# Side-chain replacements in an antibody Fv designed against peptidyl-tRNA hydrolase

Target, peptidyl-tRNA hydrolase: MKQVILIRRDLKMRRGKEIAQGSHASMTFLINRMRSLPSNDTEIMLNLKAVELQWIAKGMAKVCVKVNSEEELLKCHAAALAEGIESHLIRDSGRTEFDGVPTLTACALGPDDPERIDRITGELTLY

Starting Fv: VH: QVQLVQSGAEVKKPGASVKVSCKAFGYEFLYYLLHWVRQAPGQGLEWVGWILPGAGFTNYAQKFQGRVTMTRDTSISTAYMELSRLRSDDTAVYYCARQDDPFGAFDIWGQGTMVTVSS VL: DIQMTQSPSSVSASVGDRVTIACRASESINEGLNWYQQRPGKAPQLLIYAASFLQSGVPSRFSGSGSGTDFTLTINSLQPEDFATYYCQQFGLSPRTFGGGTKLEIK

Predicted structure:
């Protein structure tokens, strides 16, 4: 099982910004589920797919790849959603970068079966 | 709060076209797949296709290839499904539905639009 | 295309009964199965996603189980509002396909 993080290299983000965007993307599937569930002060029960449990148990393998446009990012996002693969876009507000314009910076696919994800991102360059 | 509101019922003759609208409220319209599903009277659910509104990417069921076009107007958060060369067996209620990530479930449905094709 | 077979096509039951509806996929879909309820004249509503997880607001008398090709929806202690048609749906492979439906009628 793996998760693939797509980073927009065309945006020429500083290394620290890229790491922050990728980290946000990687966590989003968990955080979104946590926020949508009832909780008490100390506990939240999460519903996870079998592939996600396997990913957690086996070391949470991640691969980072680069894309060169918003269109490439959205194409991978749409393809993942169409196959029932987890996909989460990260949008930076633009307050400190991108001339104040909200900007899609990253996306995370999975965790899921590597063969399913590779059909979408297998031709993309590692970053 | 999150909802999909569709256009009203349509009556068409065979050979005509119909365009159904689906307006989204309360969520990020651009980044969720929006599906179209139809149901003929007394029948089950049949998937027609999806659109990703942010990019206009579409995927259609093979049965509808060449007859269906899905579009959107992002300025008013509205998706459209146009079905051409209508036949009597296209008589159905047409639903739009949002796909919830990650489980591929259709968690929000429009109220449905009845399209009647009769001579 | 993945074919989804629901059984039975209809069932008659009384308030308070326990009902089980089956759905079978033509090939393995792991847990990629959702259940919808459709009341007469209404749009479908999501009940269960990923084979077994209850959608927010769905009563606990509904439960789902299964993996691979064989899935069940169980309704414990039927209520008057549960008389409806139930559909299973596979996801993860295009095209999306639905089962033929199971109509649950009051006896």
């Amino acid at each position: 099982m793996k998760q693939v993080i797509l980073i927009r290299r065309d945006l020429k983000m500083r290394r620290g910004k890229e790491i922050a965007q990728g980290s946000h993307a990687s966590m989003t599937f968990l955080i979104n589920r946590m926020r949508s569930l009832p909780s008490n002060d100390t506990e939240i029960m999460l519903n996870l797919k079998a592939v996600e449990l396997q990913w957690i148990a086996k070391g949470m393998a991640k691969v980072c790849v680069k894309v060169n446009s918003e269109e490439e990012l959205l194409k991978c996002h749409a393809a993942a959603l169409a196959e029932g693969i987890e996909s989460h876009l990260i949008r930076d507000s633009g307050r400190t970068e991108f001339d104040g314009v909200p900007t899609l910076t990253a996306c995370a696919l999975g965790p899921d079966d590597p063969e399913r994800i590779d059909r979408i991102t297998g031709e993309l360059t590692l970053y | 709060q999150v909802q999909l509101v569709q256009s009203g019922a349509e009556v068409k003759k065979p050979g005509a076209s119909v365009k159904v609208s689906c307006k989204a409220f309360g969520y990020e319209f651009l980044y969720y797949l929006l599906h179209w599903v139809r149901q003929a009277p007394g029948q089950g659910l049949e998937w027609v296709g999806w659109i990703l509104p942010g990019a206009g990417f579409t995927n259609y069921a093979q049965k509808f290839q060449g007859r269906v076009t899905m579009t959107r107007d992002t300025s008013i958060s509205t998706a459209y499904m146009e079905l051409s060369r209508l036949r009597s067996d296209d008589t159905a209620v047409y639903y739009c539905a949002r796909q919830d990530d990650p489980f591929g479930a259709f968690d929000i449905w429009g109220q449905g639009t009845m399209v009647t094709v009769s001579s | 295309d993945i074919q989804m077979t629901q059984s039975p096509s209809s069932v008659s039951a009384s308030v308070g009964d326990r009902v089980t509806i089956a759905c079978r996929a033509s090939e393995s879909i792991n847990e990629g199965l959702n259940w919808y309820q459709q009341r007469p004249g209404k749009a479908p509503q999501l009940l269960i996603y990923a084979a077994s997880f209850l959608q927010s607001g769905v009563p606990s008398r509904f439960s789902g189980s299964g993996s691979g090709t064989d899935f069940t929806l169980t309704i414990n202690s039927l209520q008057p509002e549960d008389f409806a048609t139930y559909y299973c749906q596979q996801f993860g492979l295009s095209p999306r396909t639905f089962g033929g439906g199971t109509k649950l009628e009051i006896k």

The site centres on a target helix bearing Leu74, His77, Ala78, Leu81 and Ala82, covered by aromatic and aliphatic side chains from CDR-H1 and CDR-H2. CDR-H3 extends to target Arg33 and Lys49, while the light chain meets the end of the helix and target Asn47.

All structures and binding outcomes described here are computed, and none is measured. Numbering is sequential along each chain, with Fv residues labelled heavy or light. Each step is compared with the parent sequence, the best design up to that point.

## Heavy Asp101Asn

Predicted affinity rises sharply with heavy Asp101Asn, in CDR-H3. The aspartate rests against target Leu81, whereas the asparagine hydrogen-bonds to target His88 and the backbone of Ser87. The amide is similar in size but can donate hydrogen bonds and costs less to bury, which probably suits this strand. The replacement is carried forward.

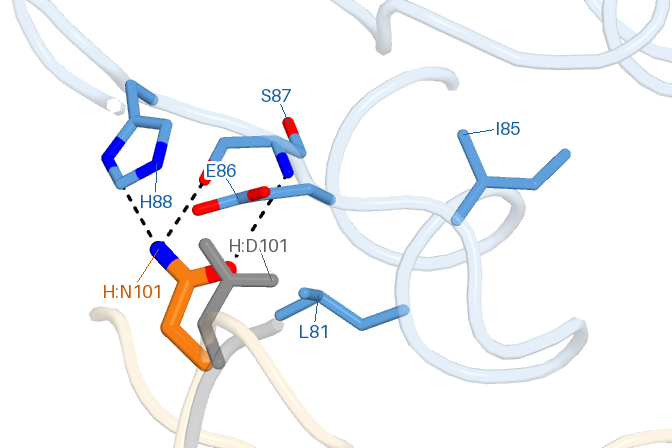
Heavy Asp101Asn near target Leu81, Ser87 and His88, with the old side chain gray, the new one orange and target residues blue. Throughout, dashed lines are the polar contacts of just the one model drawn; a bond that most other predictions lack is treated as absent in the text.

## Heavy Leu52Tyr

Heavy Leu52Tyr, in CDR-H2, scores far below the parent sequence. Tyrosine keeps leucine's contacts with target His77 and Ala78 and adds Leu74. However, heavy Tyr31 loses target Leu74, and light Arg96 loses its hydrogen bond to target Leu81, suggesting that the larger ring unsettles the surrounding fit.

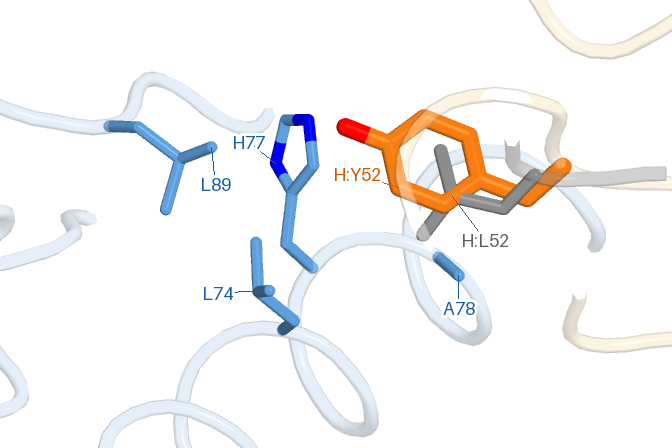
Heavy Leu52Tyr beside target Leu74, His77 and Ala78.

## Light Tyr49Phe/Arg96Leu

With light Tyr49Phe/Arg96Leu, predicted affinity falls steeply. Framework position 49 gives up a marginal contact with target Asn47. In CDR-L3, leucine cannot reproduce arginine's hydrogen bonds to the backbone of target Leu81 and Ala82, and heavy Phe103 also separates from target Arg33. The missing bonds are a plausible cause, although neither replacement is isolated.

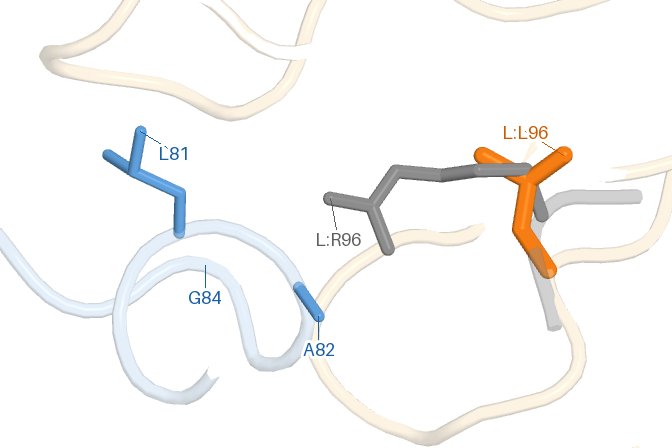
Light Arg96Leu with target Leu81, Ala82 and Gly84.

## Heavy Asn101Trp/light Ser94Tyr

Predicted affinity decreases greatly for heavy Asn101Trp/light Ser94Tyr. In the parent sequence, the asparagine bonds to target Ser87 and His88, and the CDR-L3 serine grazes target Ala82 and Glu83. The variant cannot be placed reliably on the target, so crowding by either ring is only a conjecture.

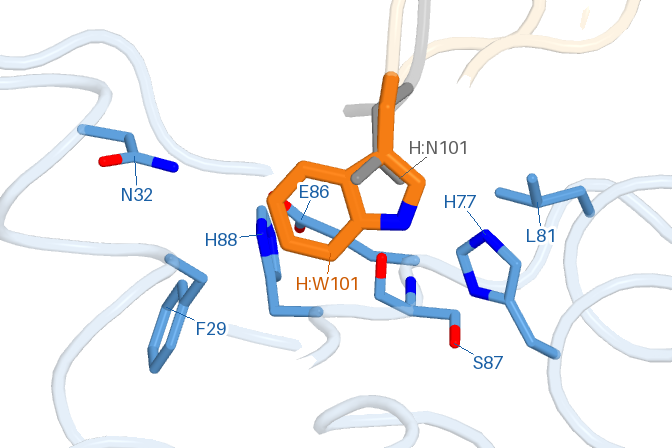
Heavy Asn101Trp, superimposed on the parent pose, near target Leu81, Ser87 and His88.

## Heavy Glu28Gln/light Phe53Leu

Heavy Glu28Gln/light Phe53Leu scores below the parent sequence. The neutral glutamine in CDR-H1 loses glutamate's salt bridge to target Arg91. In CDR-L2, leucine still meets target Asn47, though it offers less surface than phenylalanine. The lost charge pair is the more visible explanation, but both changes may contribute.

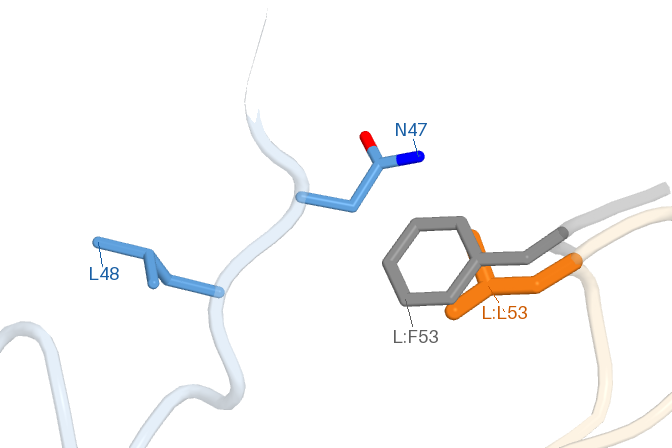
Light Phe53Leu next to target Asn47 and Leu48.

## Heavy Phe57Met/Phe103Met

Predicted affinity falls with heavy Phe57Met/Phe103Met. Heavy Met57 preserves the ring's contacts with target Glu71, Leu74 and Lys75. Heavy Met103 only brushes target Lys49, where phenylalanine lies against both Arg33 and Lys49, while heavy Asn101 gains contact with target Leu81. Flexible chains may fit less snugly than rings at one or both positions.

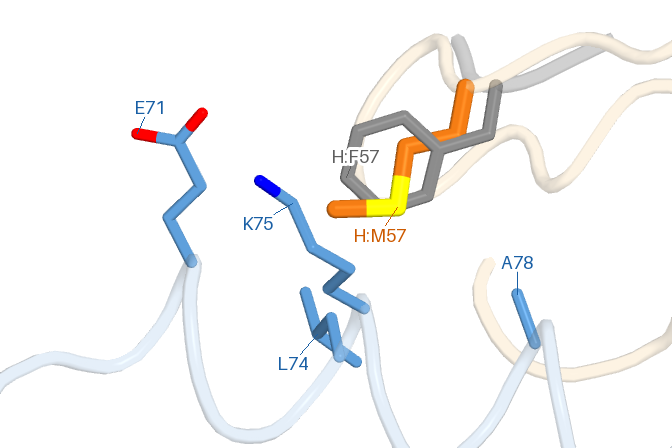
Heavy Phe57Met alongside target Glu71, Leu74 and Lys75.

## Heavy Tyr31Trp/light Tyr49Arg

Heavy Tyr31Trp/light Tyr49Arg leaves predicted affinity about unchanged and is not retained. Like tyrosine, the CDR-H1 tryptophan sits against target Leu74, Leu89 and Leu104 and bonds through its backbone to His77, so this patch appears to accept either ring. Light Arg49 loses tyrosine's faint contact with target Asn47. Elsewhere, heavy Phe103 leaves target Arg33, and light Arg96 loses its bond to target Ala82.

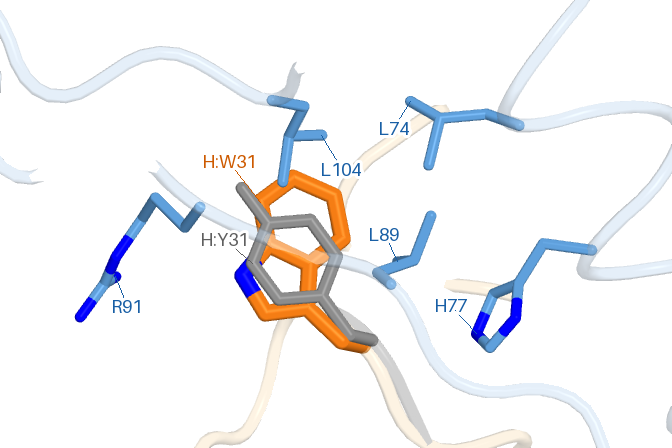
Heavy Tyr31Trp among target Leu74, His77, Leu89 and Leu104.

## Heavy Ala55Arg/light Gly92Ile

Heavy Ala55Arg/light Gly92Ile scores far below the parent sequence. The original alanine contacts target Leu74, and the glycine backbone bonds to target Arg116. No dependable pose emerges for the variant. A long, charged side chain may be ill suited beside target Leu74, but the branched isoleucine could also strain CDR-L3.

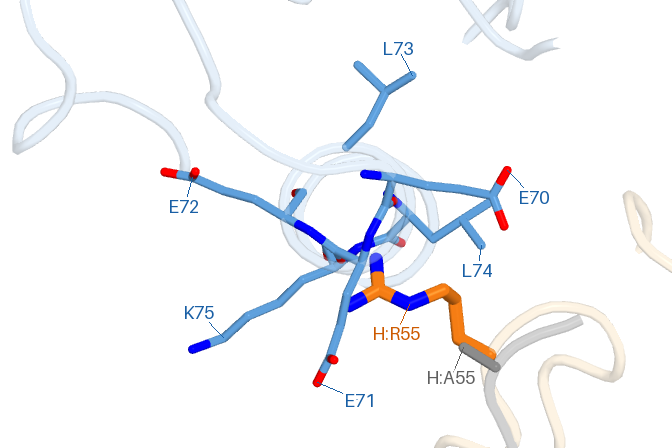
Heavy Ala55Arg, overlaid on the parent pose, near target Glu71, Leu74 and Lys75.

## Heavy Leu52Ile/light Phe91Met

Predicted affinity falls sharply for heavy Leu52Ile/light Phe91Met. Beforehand, the leucine covers target His77 and Ala78, and the CDR-L3 phenylalanine lies on target Gly84. The new arrangement is too uncertain to assign contacts. Both replacements remain hydrophobic, which suggests that shape matters at one or both sites.

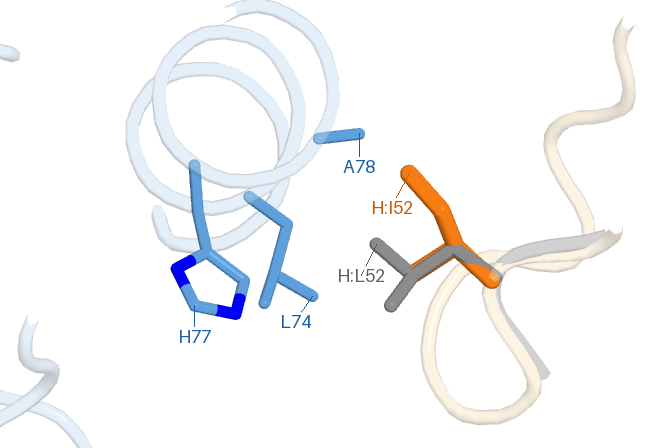
Heavy Leu52Ile, placed in the parent pose, with target Leu74, His77 and Ala78.

## Heavy Leu33Met/light Phe53His

A large decrease in predicted affinity accompanies heavy Leu33Met/light Phe53His. The parent leucine in CDR-H1 contacts target Leu81 and Ala82, and the phenylalanine contacts target Asn47. Methionine is longer and histidine more polar, but without a reliable pose the cause remains unresolved.

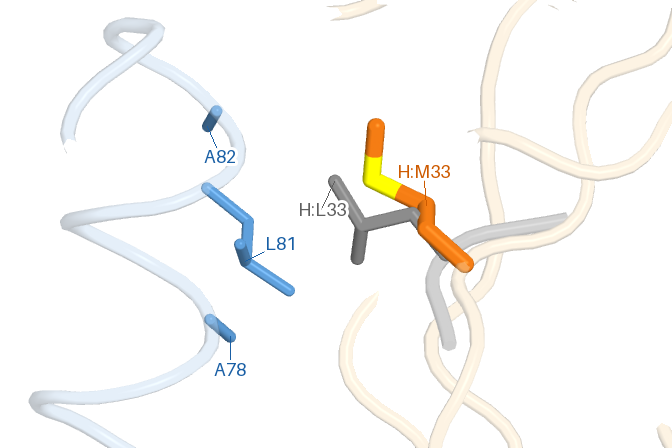
Heavy Leu33Met, superimposed on the parent pose, beside target Ala78, Leu81 and Ala82.

## Heavy Gly54Ala/light Gly92Tyr

Predicted affinity increases with heavy Gly54Ala/light Gly92Tyr. The added methyl in CDR-H2 turns a glancing approach to target Leu74 into packing. The tyrosine keeps glycine's backbone bond to target Arg116 and also lies against that residue. Added surface at either site may outweigh the loss of the heavy Asn101 bond to target His88 and the light Phe91 contact with target Gly84. Both replacements enter the parent sequence.

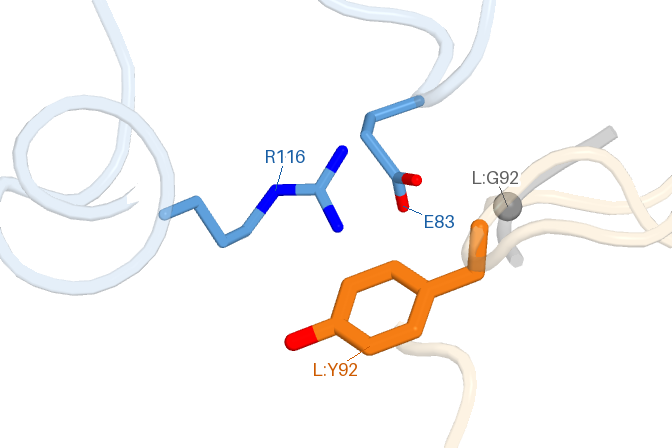
Light Gly92Tyr with target Glu83 and Arg116.

## Light Leu93Thr

Light Leu93Thr scores level with the parent sequence, which stays as it is. Leucine in CDR-L3 skims target Glu83, Arg116 and Arg119, whereas threonine hydrogen-bonds to Glu83. The new bond may merely repay the cost of displacing water.

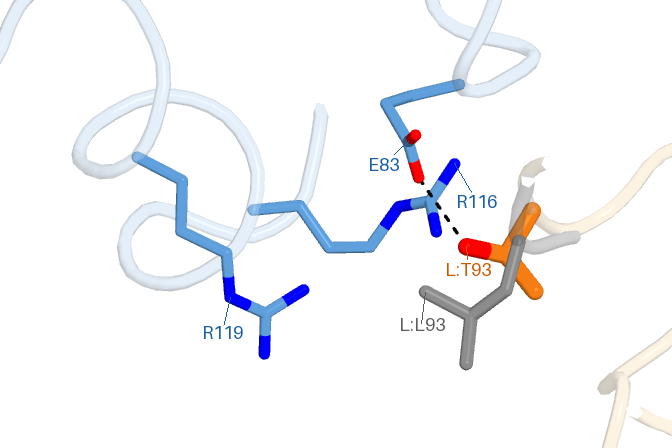
Light Leu93Thr near target Glu83, Arg116 and Arg119.

## Heavy Pro102Ser/light Leu93Thr

For heavy Pro102Ser/light Leu93Thr, predicted affinity rises. Serine retains proline's backbone bond to target Lys49 and adds packing and a hydrogen bond with target Glu86. Threonine again bonds to target Glu83. Heavy Asn101 now contacts target Leu81 and exchanges its side-chain bond to target Ser87 for a backbone-to-backbone one, while light Phe53 reaches target Leu48.

Because threonine alone is neutral, the gain probably depends on serine, which supplies a hydroxyl and may let CDR-H3 settle against the strand. Both replacements are carried forward.

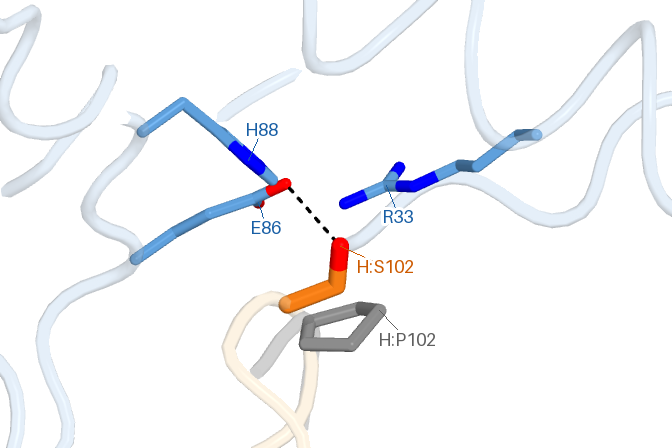
Heavy Pro102Ser beside target Arg33, Glu86 and His88.

## Heavy Leu52Ile/Asn101Asp

Heavy Leu52Ile/Asn101Asp scores below the parent sequence. Leucine spans target Leu74, His77 and Ala78, but isoleucine reaches only Ala78. Aspartate rests on target His88, giving up asparagine's interactions with Leu81 and Ser87, and heavy Ser102 loses its packing with target Glu86. Either replacement could be responsible, consistent with earlier steps at both positions.

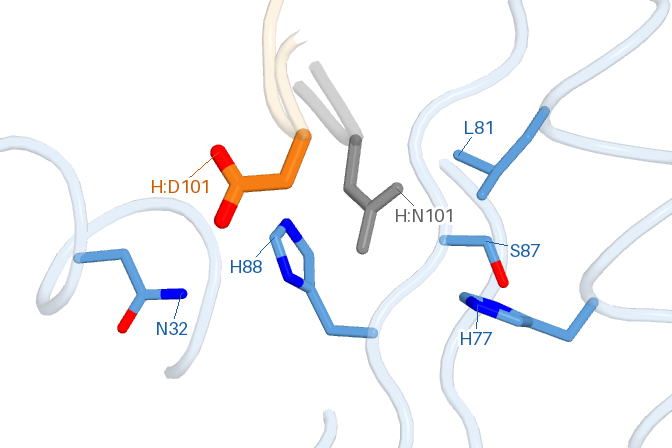
Heavy Asn101Asp with target Leu81, Ser87 and His88.

## Heavy Ser102Arg/light Glu31Leu

Predicted affinity decreases with heavy Ser102Arg/light Glu31Leu. Arginine keeps the backbone bond to target Lys49 but trades serine's hold on Glu86 for a bond to target Ser36. Heavy Asn101 loses its backbone pairing with target Ser87, and light Phe53 leaves target Leu48. Light position 31, in CDR-L1, scarcely reaches target Ala50 in either form, so disturbance of CDR-H3 seems the likelier cause.

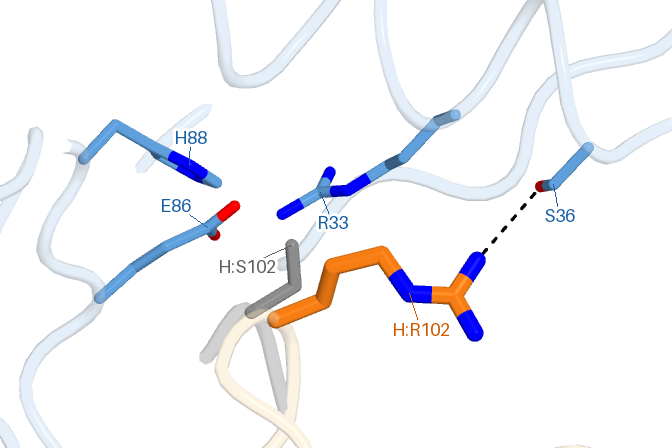
Heavy Ser102Arg near target Arg33, Ser36 and Glu86.

## Light Tyr92Arg/Arg96Leu

Predicted affinity holds roughly steady with light Tyr92Arg/Arg96Leu, and the pair is not adopted. Light Arg92 preserves tyrosine's packing and backbone bond with target Arg116, despite bringing like charges together. Light Leu96 forfeits the bonds to target Leu81 and Ala82, and light Thr93 loses its bond to target Glu83. The contacts do not explain this tolerance, which cautions against blaming the earlier Tyr49Phe/Arg96Leu result on light position 96 alone.

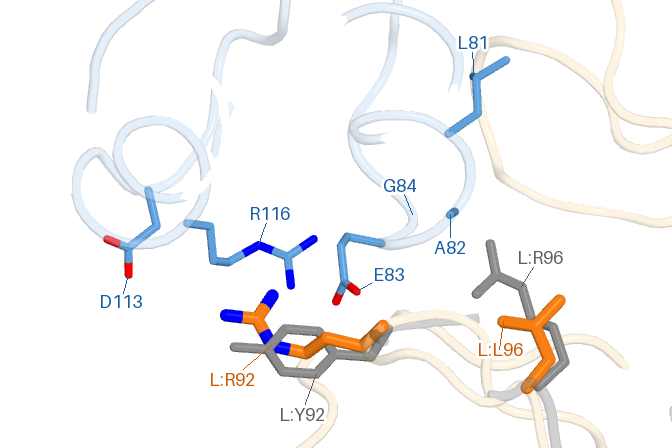
Light Tyr92Arg/Arg96Leu with target Leu81, Ala82, Glu83 and Arg116.

## Heavy Phe103Met

Heavy Phe103Met scores about the same as the parent sequence and is not kept. Methionine maintains the ring's contacts with target Arg33 and Lys49, while heavy Ser102 gains a bond to Arg33 and loses its backbone bond to Lys49. This hints that heavy position 57 contributes to the earlier Phe57Met/Phe103Met decrease, although the parent sequence differs between the steps.

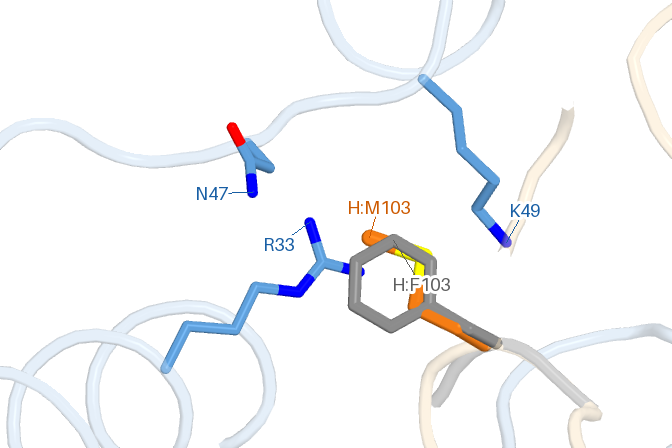
Heavy Phe103Met beside target Arg33, Asn47 and Lys49.

## Heavy Gly54Ala/Asp101Asn/Pro102Ser with light Gly92Tyr/Leu93Thr

The best design combines these replacements, and its predicted affinity is far above that of the starting Fv. Its interface is modelled with confidence.

Final Fv: VH: QVQLVQSGAEVKKPGASVKVSCKAFGYEFLYYLLHWVRQAPGQGLEWVGWILPAAGFTNYAQKFQGRVTMTRDTSISTAYMELSRLRSDDTAVYYCARQDNSFGAFDIWGQGTMVTVSS VL: DIQMTQSPSSVSASVGDRVTIACRASESINEGLNWYQQRPGKAPQLLIYAASFLQSGVPSRFSGSGSGTDFTLTINSLQPEDFATYYCQQFYTSPRTFGGGTKLEIK

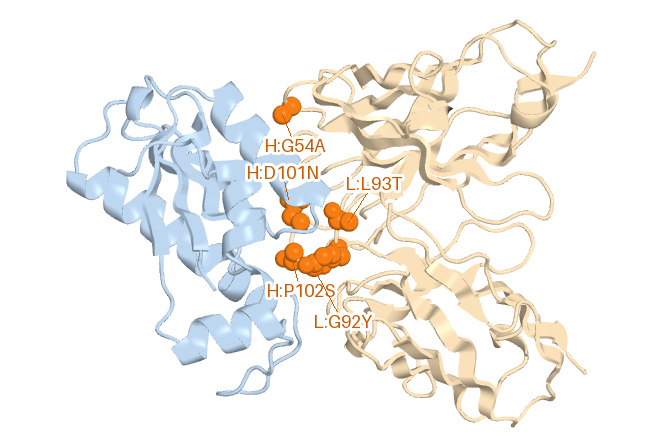
The whole final complex, with the target pale blue, the Fv pale orange and side chains that differ from the start as orange spheres.

## What the target asks of a binder

The predictions favor a closely fitted hydrophobic surface over the target helix from Leu74 to Ala82. It comprises aromatic residues at heavy 31, 50 and 57, leucines at heavy 33 and 52, and alanines at heavy 54 and 55. Along target Glu86 and Ser87, they favor compact, neutral, polar residues: asparagine at heavy 101, the clearest single gain, and serine at heavy 102.

At the rim, the favored design pairs heavy Glu28 with target Arg91 and lays light Tyr92 against target Arg116, though the evidence for each comes from paired replacements. Heavy Gln99 and light Arg96 bond to the backbone at the helix end, with the arginine dispensable in one background. Heavy 103 accepts phenylalanine or methionine, and light 93 accepts leucine or threonine.

The predictions disfavor a negative charge at heavy 101 and tyrosine at heavy 52. Less directly, paired steps argue against isoleucine at heavy 52 and bulky side chains at heavy 55, 101 and 102. An added contact does not by itself raise predicted affinity, so each is best judged together with its effect on neighbouring residues.